The target is a bacterial restriction endonuclease, and the sequence used here may be one domain of it.

Target sequence: MKNLSPQGFEKLCQLILRSSGFEEVKVTGRTGDGGIDGHGVLRVNDFVSFSVIFQCKKYATSVGSPEIRNFRGAMVGRTDKGIFLTTGTFTQEAKREAVRDGVPPIELVDSSTLISILEKLELGVIAETKIVYTIDEEFFKSYK

Starting binder: SDDEPLSPAEMRVLAEMIKRYPLVFLDFLVKLQKLRAAGDERGMNRLFRNFYRYLKKNSAEFREMARAQ

Predicted structure:
Amino acid sequence: MKNLSPQGFEKLCQLILRSSGFEEVKVTGRTGDGGIDGHGVLRVNDFVSFSVIFQCKKYATSVGSPEIRNFRGAMVGRTDKGIFLTTGTFTQEAKREAVRDGVPPIELVDSSTLISILEKLELGVIAETKIVYTIDEEFFKSYK
Amino acid sequence: SDDEPLSPAEMRVLAEMIKRYPLVFLDFLVKLQKLRAAGDERGMNRLFRNFYRYLKKNSAEFREMARAQ
């Protein structure tokens, strides 16, 4: 993860969305601060589907509420479902903005959530098993 | 039966939950897309029904949305 270029992260986010079942995933624009805007469609069945707008940004630190507010502005008149993906984290203010009352919620994907998604999709991960030993407390009760 | 489609009202509530949290319910989405690709309508009906029951049992948010319908 740490060695990805910004362009590599953008491609990975698109792959994640396509692997999650989103269709028509495409880049629709670039942000001035090193990210992309995109669009996709989530189809549930032949009659139910949702347009989704996404933004992904490779970030060393935290994404703040101004970024979330700007993304929400891009949703207006297009869709009420947005997904914001980052290699970084989100501030508490960003999280509050994402679920602010009276507006559609934005799904936030930080670095830990991103890794969990990759594991569920089995993308870029190798499964391993280990033997772990723990103390059998019952065994030692007669020596106390 | 588990093979029967959800009612339109049940489907609307389920779809809203999927719309709100698609990546939270990623395991469901992956199964759904595999069944869609295979054209397995009975399998899709079972998956929808099982997920509806699960959310009804385990999600207060879902129960509230279902009550409002």
């Amino acid at each position: 993860m740490k060695n990805l270029s910004p362009q590599g992260f953008e491609k990975l986010c698109q792959l994640i969305l396509r692997s999650s079942g989103f269709e028509e995933v495409k880049v629709t624009g670039r942000t001035g601060d090193g990210g992309i805007d995109g669009h996709g469609v989530l189809r549930v069945n032949d009659f139910v589907s949702f347009s989704v707008i996404f933004q992904c940004k490779k970030y060393a630190t935290s994404v703040g509420s101004p970024e979330i507010r700007n993304f929400r502005g891009a949703m207006v008149g297009r869709t009420d479902k947005g997904i914001f993906l980052t290699t970084g984290t989100f501030t508490q203010e960003a999280k509050r903005e994402a679920v602010r009352d009276g507006v559609p919620p934005i799904e936030l994907v930080d670095s830990s959530t991103l890794i969990s998604i990759l594991e569920k999709l089995e993308l870029g991960v190798i499964a391993e098993t280990k033997i772990v030993y723990t103390i059998d407390e019952e065994f030692f009760k007669s020596y106390k | 039966s588990d093979d029967e489609p959800l009612s339109p009202a049940e489907m609307r509530v389920l779809a809203e939950m999927i719309k709100r949290y698609p990546l939270v319910f990623l395991d469901f989405l992956v199964k759904l897309q595999k069944l869609r690709a295979a054209g397995d309508e009975r399998g899709m009906n079972r998956l929808f029904r099982n997920f509806y029951r699960y959310l009804k049992k385990n999600s207060a948010e879902f129960r509230e949305m279902a009550r409002a319908q």

Every structure and every binding outcome below is a computer prediction, and none of it has been tested at the bench.

The first round made three changes to the binder at once: p.Ala15Lys, p.Pro22Asn and p.Leu32Glu. Together they were predicted to destabilize the complex strongly, so the starting design remained the baseline. Ala15, on helix 1, had only grazed the target's Val48 and Phe50. Pro22, in the loop after that helix, had rested against the target's Phe22, Lys81 and Glu107, and Leu32, on helix 2, had covered its Val44. The model could not place the variant reliably, so its new contacts are unknown. A likely reason is that all three changes put polar or charged groups where nonpolar ones had sat.

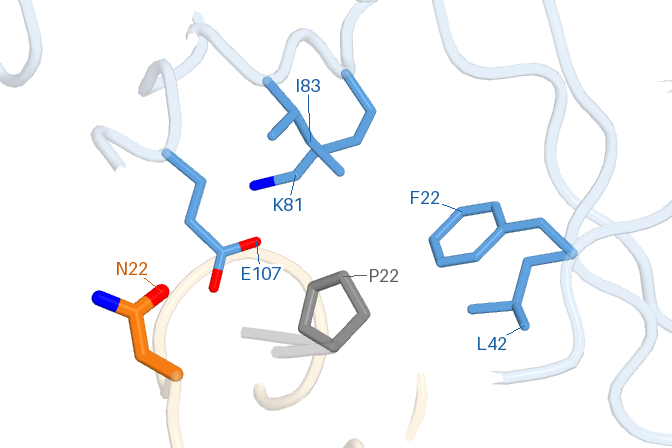
The binder's p.Pro22Asn change, laid onto the earlier pose, with the old side chain in gray, the new one in orange and the target's Phe22, Leu42, Lys81, Ile83 and Glu107 in blue. Each close-up shows one of several predicted models, with close polar atoms joined by dashes; the text follows the consensus of the predictions, so the two can differ.

Next came p.Ala15Asp, p.Lys19Arg and p.Asp27Glu, a set expected to hurt binding; the baseline stood. Binder Lys19, on helix 1, had lain against the target's Phe50 and Lys81 and formed a salt bridge with its Asp80. Asp27, at the start of helix 2, had made slight contact with the target's Lys120. Two of the changes kept their charge, so the new acid at position 15, near nonpolar Val48 and Phe50, is a reasonable suspect, though the round cannot prove it.

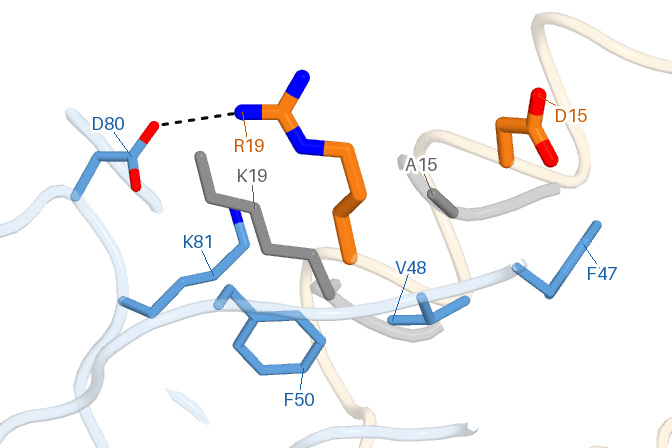
The binder's p.Lys19Arg and p.Ala15Asp changes near the target's Phe47, Val48, Phe50, Asp80 and Lys81.

The third round combined p.Ala15Trp, p.Leu23Asn and p.Leu29Ser. Predicted binding was weaker, and the baseline was kept. Leu23, in the loop, had packed on the target's Ile83, Glu107 and Ile117, while its backbone hydrogen-bonded to Glu107. Leu29, on helix 2, had covered the target's Leu42. Swapping two leucines for polar residues probably cost nonpolar contact, but the bulky tryptophan may have contributed too.

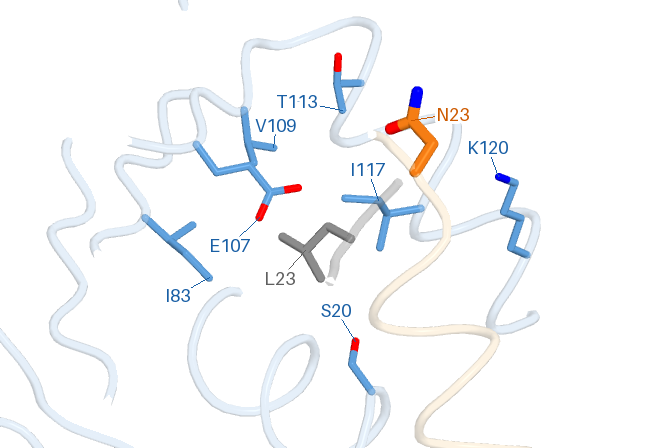
The binder's p.Leu23Asn change, laid onto the earlier pose, near the target's Ser20, Ile83, Glu107, Val109, Thr113, Ile117 and Lys120.

A single change followed, p.Arg36Met on helix 2. It was predicted to destabilize the complex by a large margin, leaving the baseline in place. Arg36 had formed a salt bridge with the target's Glu23. Methionine has no charge and cannot replace that bridge, which plausibly explains the loss. With nothing else altered, the effect belongs to this position.

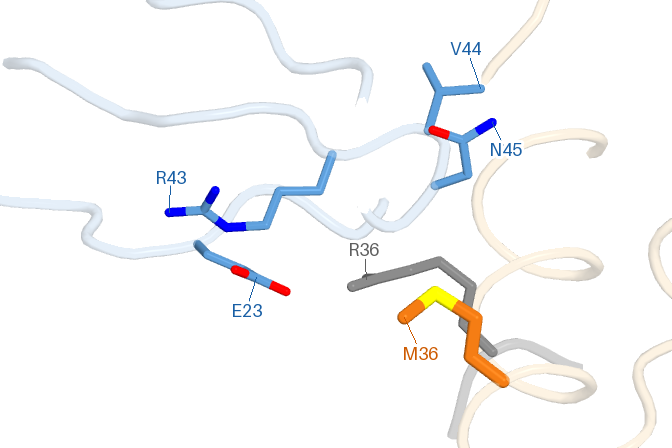
The binder's p.Arg36Met change, laid onto the earlier pose, near the target's Glu23, Arg43, Val44 and Asn45.

The fifth round brought in p.Ala15Leu, p.Asp27Arg and p.Gln33Arg, and the trio was expected to hurt; the baseline did not move. Gln33, on helix 2, had sat against the target's Gly21, with its side chain hydrogen-bonded to the backbone of Arg43. At position 27, an acid near the target's Lys120 became a base, so repulsion between like charges may have played a part.

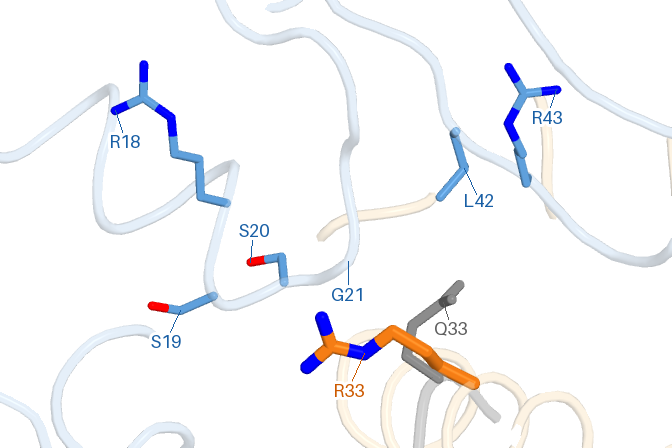
The binder's p.Gln33Arg change near the target's Arg18, Ser19, Ser20, Gly21, Leu42 and Arg43.

Round six tested p.Asp27Glu alone. Predicted binding was about the same, and the baseline was retained. The original aspartate had touched the target's Lys120 only lightly, and so did the glutamate. Both side chains are acidic, which fits the lack of any clear difference.

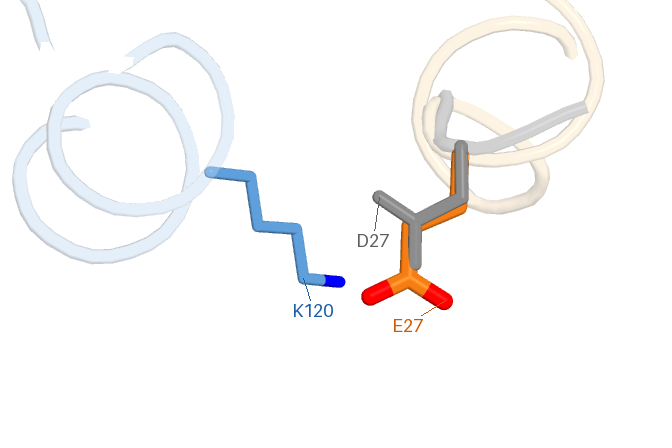
The binder's p.Asp27Glu change beside the target's Lys120.

Then p.Tyr21Phe, p.Leu26Val and p.Arg36Ile were made together. The result was much weaker predicted binding, so the baseline held. Tyr21, in the loop, had made minor contact with the target's Glu107. Leu26, on helix 2, had nestled among the target's Ser20, Ile117, Lys120 and Leu121. Losing the arginine's charge near Glu23 is the likeliest contributor, since removing it alone had already been costly, but the shorter valine could have added to the damage.

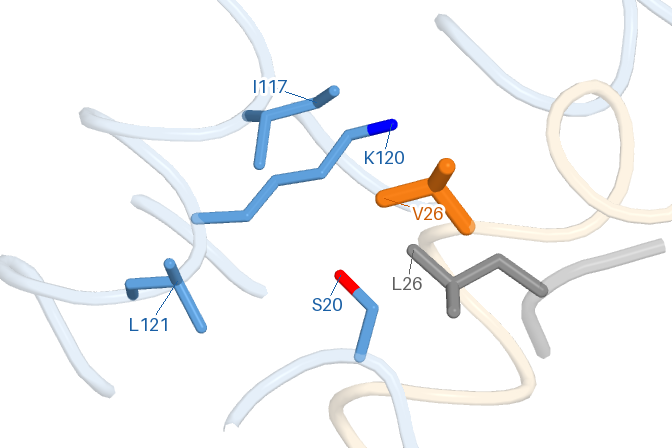
The binder's p.Leu26Val change near the target's Ser20, Ile117, Lys120 and Leu121.

Round eight joined p.Arg20Met, p.Pro22Val and p.Arg36Ala, which were predicted to destabilize the complex severely. The baseline carried on. Arg20, near the end of helix 1, had used its backbone to hydrogen-bond with the target's Lys81, an interaction that does not depend directly on its side chain. Alanine at 36 again removed the positive charge facing the target's Glu23, a probable part of the cost.

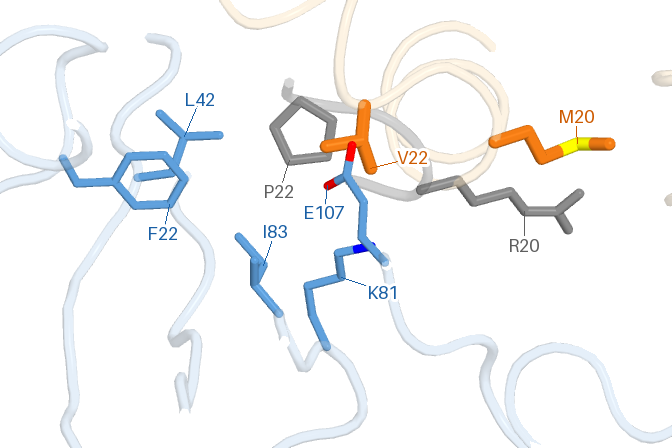
The binder's p.Pro22Val and p.Arg20Met changes, laid onto the earlier pose, near the target's Phe22, Leu42, Lys81, Ile83 and Glu107.

The ninth round changed p.Lys19Asp, p.Arg36Phe and p.Phe48Val. Together they were expected to hurt badly, and the baseline was unchanged. Phe48, on helix 3, had packed against the target's Val44. At position 19, the salt bridge to the target's Asp80 gave way to an acid facing an acid, which should repel. Position 36 lost its charge as well, so the blame cannot be divided.

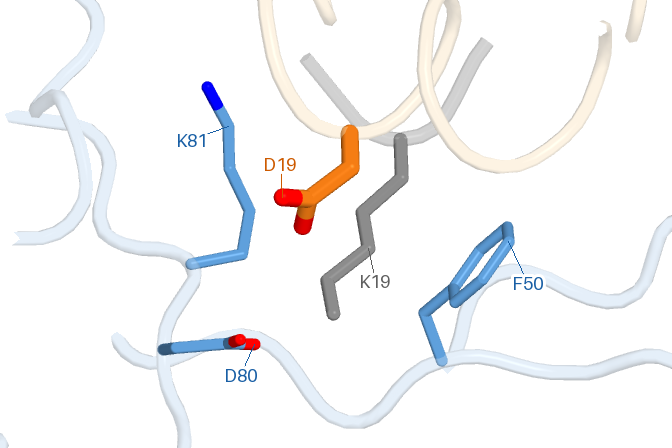
The binder's p.Lys19Asp change, laid onto the earlier pose, near the target's Phe50, Asp80 and Lys81.

Position 48 was then changed by itself, with p.Phe48Trp. Predicted binding was weaker, and the baseline persisted. Tryptophan is also aromatic and nonpolar, so aromatic character alone was not enough beside the target's Val44. Its larger size may have been hard to fit, though the contacts do not settle the point.

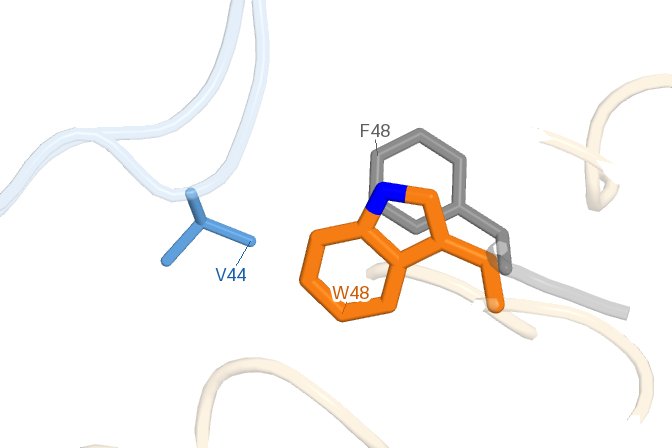
The binder's p.Phe48Trp change beside the target's Val44.

In round eleven, p.Tyr21His, p.Val30Leu and p.Arg36Glu went in as a group. The complex was predicted to be strongly destabilized, and the baseline remained. Val30, on helix 2, had only brushed the target's Ser19 and Leu121. The charge reversal at 36 offers the plainest explanation: a glutamate there would face the target's Glu23, replacing attraction with repulsion.

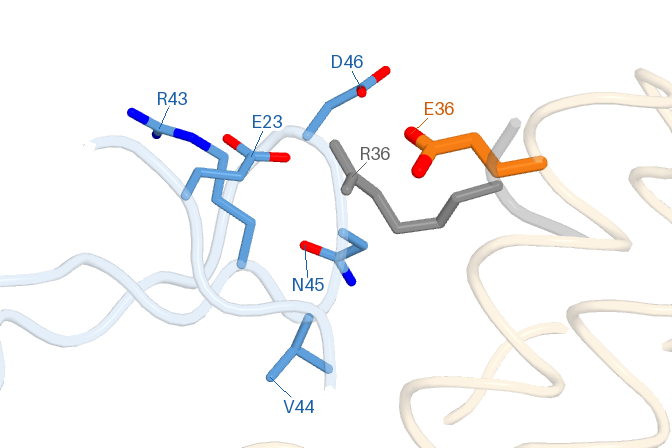
The binder's p.Arg36Glu change, laid onto the earlier pose, near the target's Glu23, Arg43, Val44, Asn45 and Asp46.

Round twelve made one change, p.Leu26Lys, and it was expected to hurt a great deal; the baseline was not replaced. The leucine had filled a spot bordered by the target's Ser20, Ile117, Lys120 and Leu121. Lysine brings a positive charge into partly nonpolar surroundings and close to the target's own Lys120, a poor match on both counts.

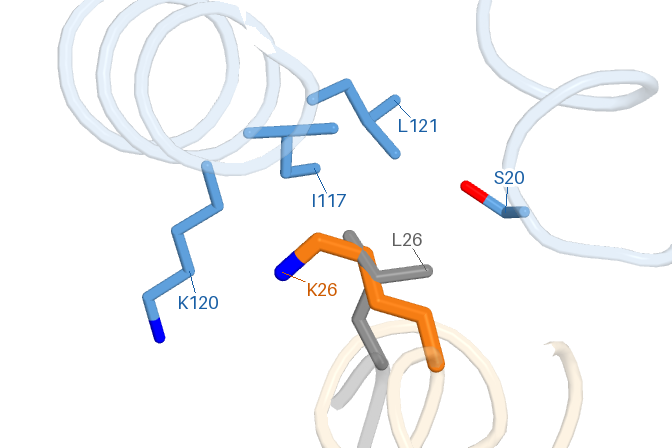
The binder's p.Leu26Lys change near the target's Ser20, Ile117, Lys120 and Leu121.

Helix 3 came up again with p.Phe48Arg, also on its own. Predicted binding was weaker, so the baseline was kept. Here a charged side chain took over from the nonpolar ring that had covered the target's Val44, and valine offers nothing to pair with that charge.

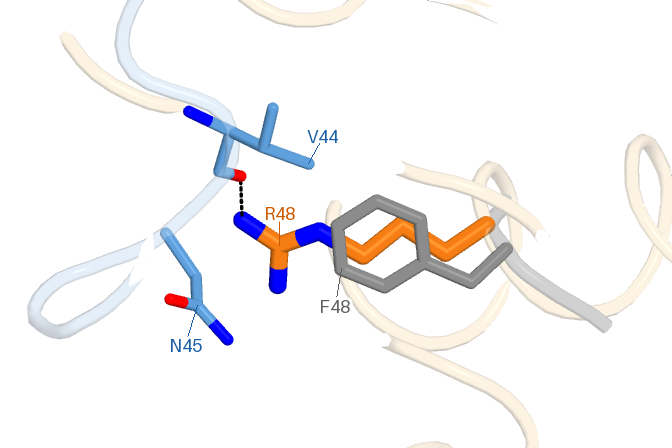
The binder's p.Phe48Arg change near the target's Val44 and Asn45.

Round fourteen grouped p.Ile18Val, p.Leu23Ile and p.Arg36Thr, and was predicted to destabilize the complex. The baseline survived. Ile18, on helix 1, had packed on the target's Val44. The first two changes swapped one nonpolar side chain for another, whereas threonine gave up the charge opposite the target's Glu23, which makes position 36 the leading suspect.

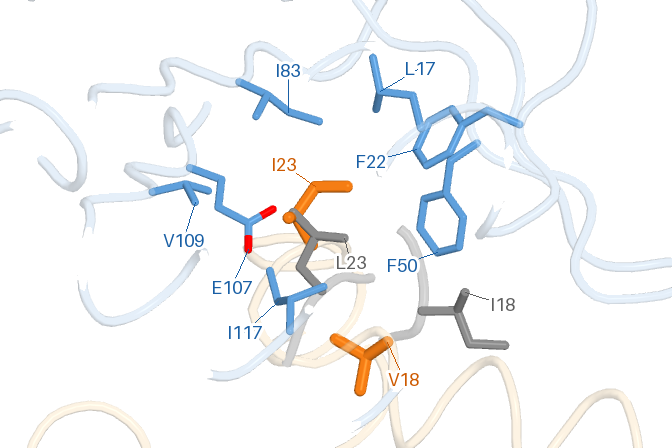
The binder's p.Leu23Ile and p.Ile18Val changes near the target's Leu17, Phe22, Phe50, Ile83, Glu107, Val109 and Ile117.

The next set was p.Val24Ile, p.Leu26Phe and p.Met44Thr. It was expected to hurt, and the baseline stayed put. Val24, in the loop, had hydrogen-bonded through its backbone to the target's Glu107, while Met44, on helix 3, had lain against its Asn45. Phenylalanine at 26 is nonpolar but bulkier than leucine, so crowding is possible; the round does not isolate it.

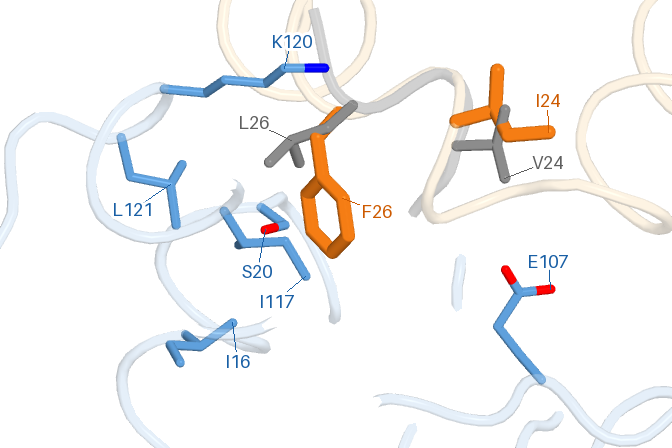
The binder's p.Leu26Phe and p.Val24Ile changes near the target's Ile16, Ser20, Glu107, Ile117, Lys120 and Leu121.

Round sixteen put p.Ala15Leu, p.Lys19Arg and p.Leu26Ile together, and predicted binding came out roughly level. The baseline was retained. This time the contacts could be read. Leu15 packed on the target's Val44, Val48 and Phe50, but Arg19 kept only Phe50 and lost the salt bridge to Asp80. Ile26 held Ser20, Lys120 and Leu121 while letting go of Ile117. Gains and losses may simply have offset one another.

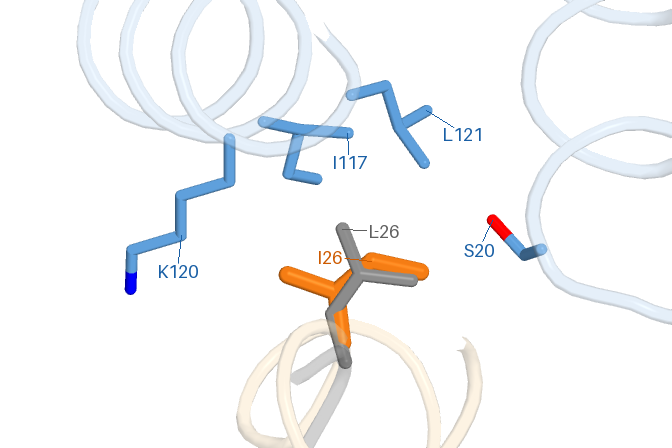
The binder's p.Leu26Ile change near the target's Ser20, Ile117, Lys120 and Leu121.

Round seventeen combined p.Leu23Gly, p.Leu26Ile and p.Val30Ile. It was predicted to stabilize the complex by a large margin and became the new baseline. The binder shifted on the target. Gly23 now scarcely met Glu107, but Ile26 packed on Glu107 and Ile117, and Ile30 on Lys120 and Leu121. Farther away, the Lys19 salt bridge disappeared, while Pro8, Met11 and Ala15 gained contacts with the target's Phe47 and Val48. The new nonpolar packing on helix 2 may have helped, but no single change can claim the credit.

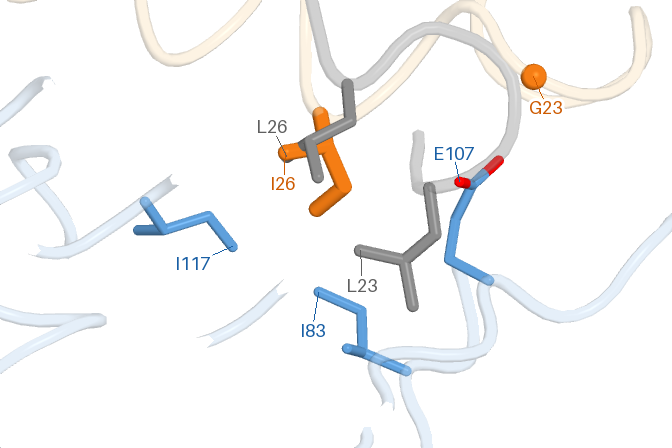
The binder's p.Leu26Ile and p.Leu23Gly changes near the target's Ile83, Glu107 and Ile117, with the old binder laid onto the new pose.

On that new baseline, round eighteen tried p.Leu29Ala alone. Predicted binding was stronger, and this design took over as the baseline. Leu29 had packed on the target's Phe22, Leu42 and Phe50; Ala29 kept the first two. The Lys19 salt bridge to the target's Asp80 returned, and Pro22 gained Pro105, though the recent contacts from Pro8, Met11 and Ala15 to Phe47 and Val48 were lost. A smaller side chain perhaps let the binder settle closer around Asp80.

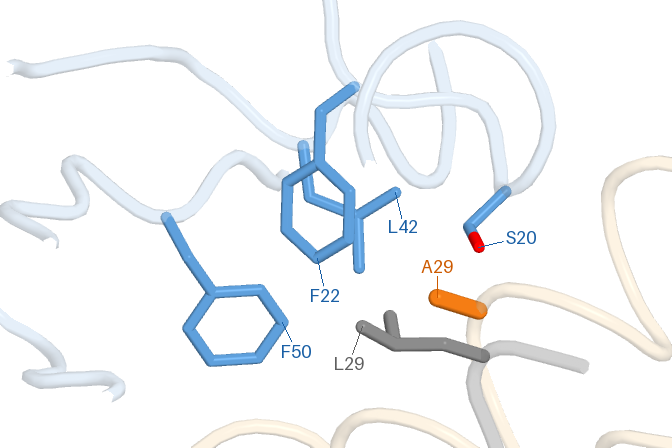
The binder's p.Leu29Ala change near the target's Ser20, Phe22, Leu42 and Phe50.

That left the round-eighteen design as the best overall, with far stronger predicted binding than the start.

Best binder: SDDEPLSPAEMRVLAEMIKRYPGVFIDFAIKLQKLRAAGDERGMNRLFRNFYRYLKKNSAEFREMARAQ

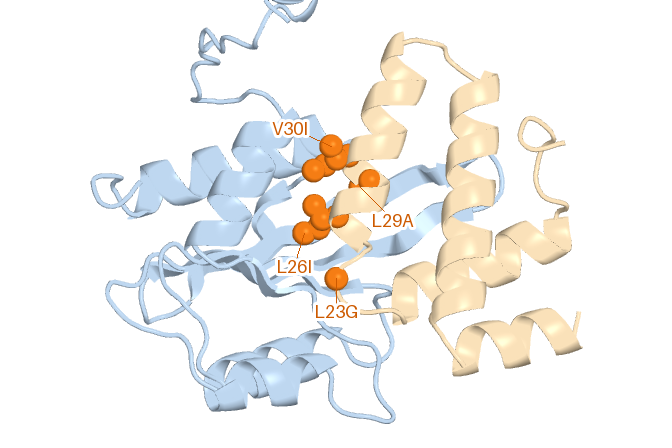
The whole complex, with the target in pale blue, the binder in pale orange and the side chains that differ from the start as orange spheres.

What does this target want from a binder? The predictions favor a largely nonpolar helix 2 edged with well-placed charges. Phe25, never changed, reaches the target's Phe22, Leu42, Phe50, Val52 and Ile83, and is worth keeping. Position 26 favors a mid-sized nonpolar side chain: isoleucine appears in the best design, lysine alone was very costly, and valine and phenylalanine appeared only in losing groups. Isoleucine at 30 and glycine at 23 look favorable, but they were tested only together with Ile26. At 29, alanine beat leucine in the shifted pose.

Arg36 is the clearest position to protect. Methionine alone did great predicted harm, and every group that replaced the arginine also lost. In the best design its side chain hydrogen-bonds to the backbone of the target's Arg43 and Val44. Lys19 suits the target's Asp80, and an acid there is best avoided. An acid also suits position 27, where Asp27 now pairs with the target's Lys120; glutamate did equally well in the earlier pose. Phe48 should stay, since both tryptophan and arginine were predicted to weaken binding. Polar replacements along the nonpolar surfaces are a poor bet, though several were tried only in groups, so their individual costs remain uncertain.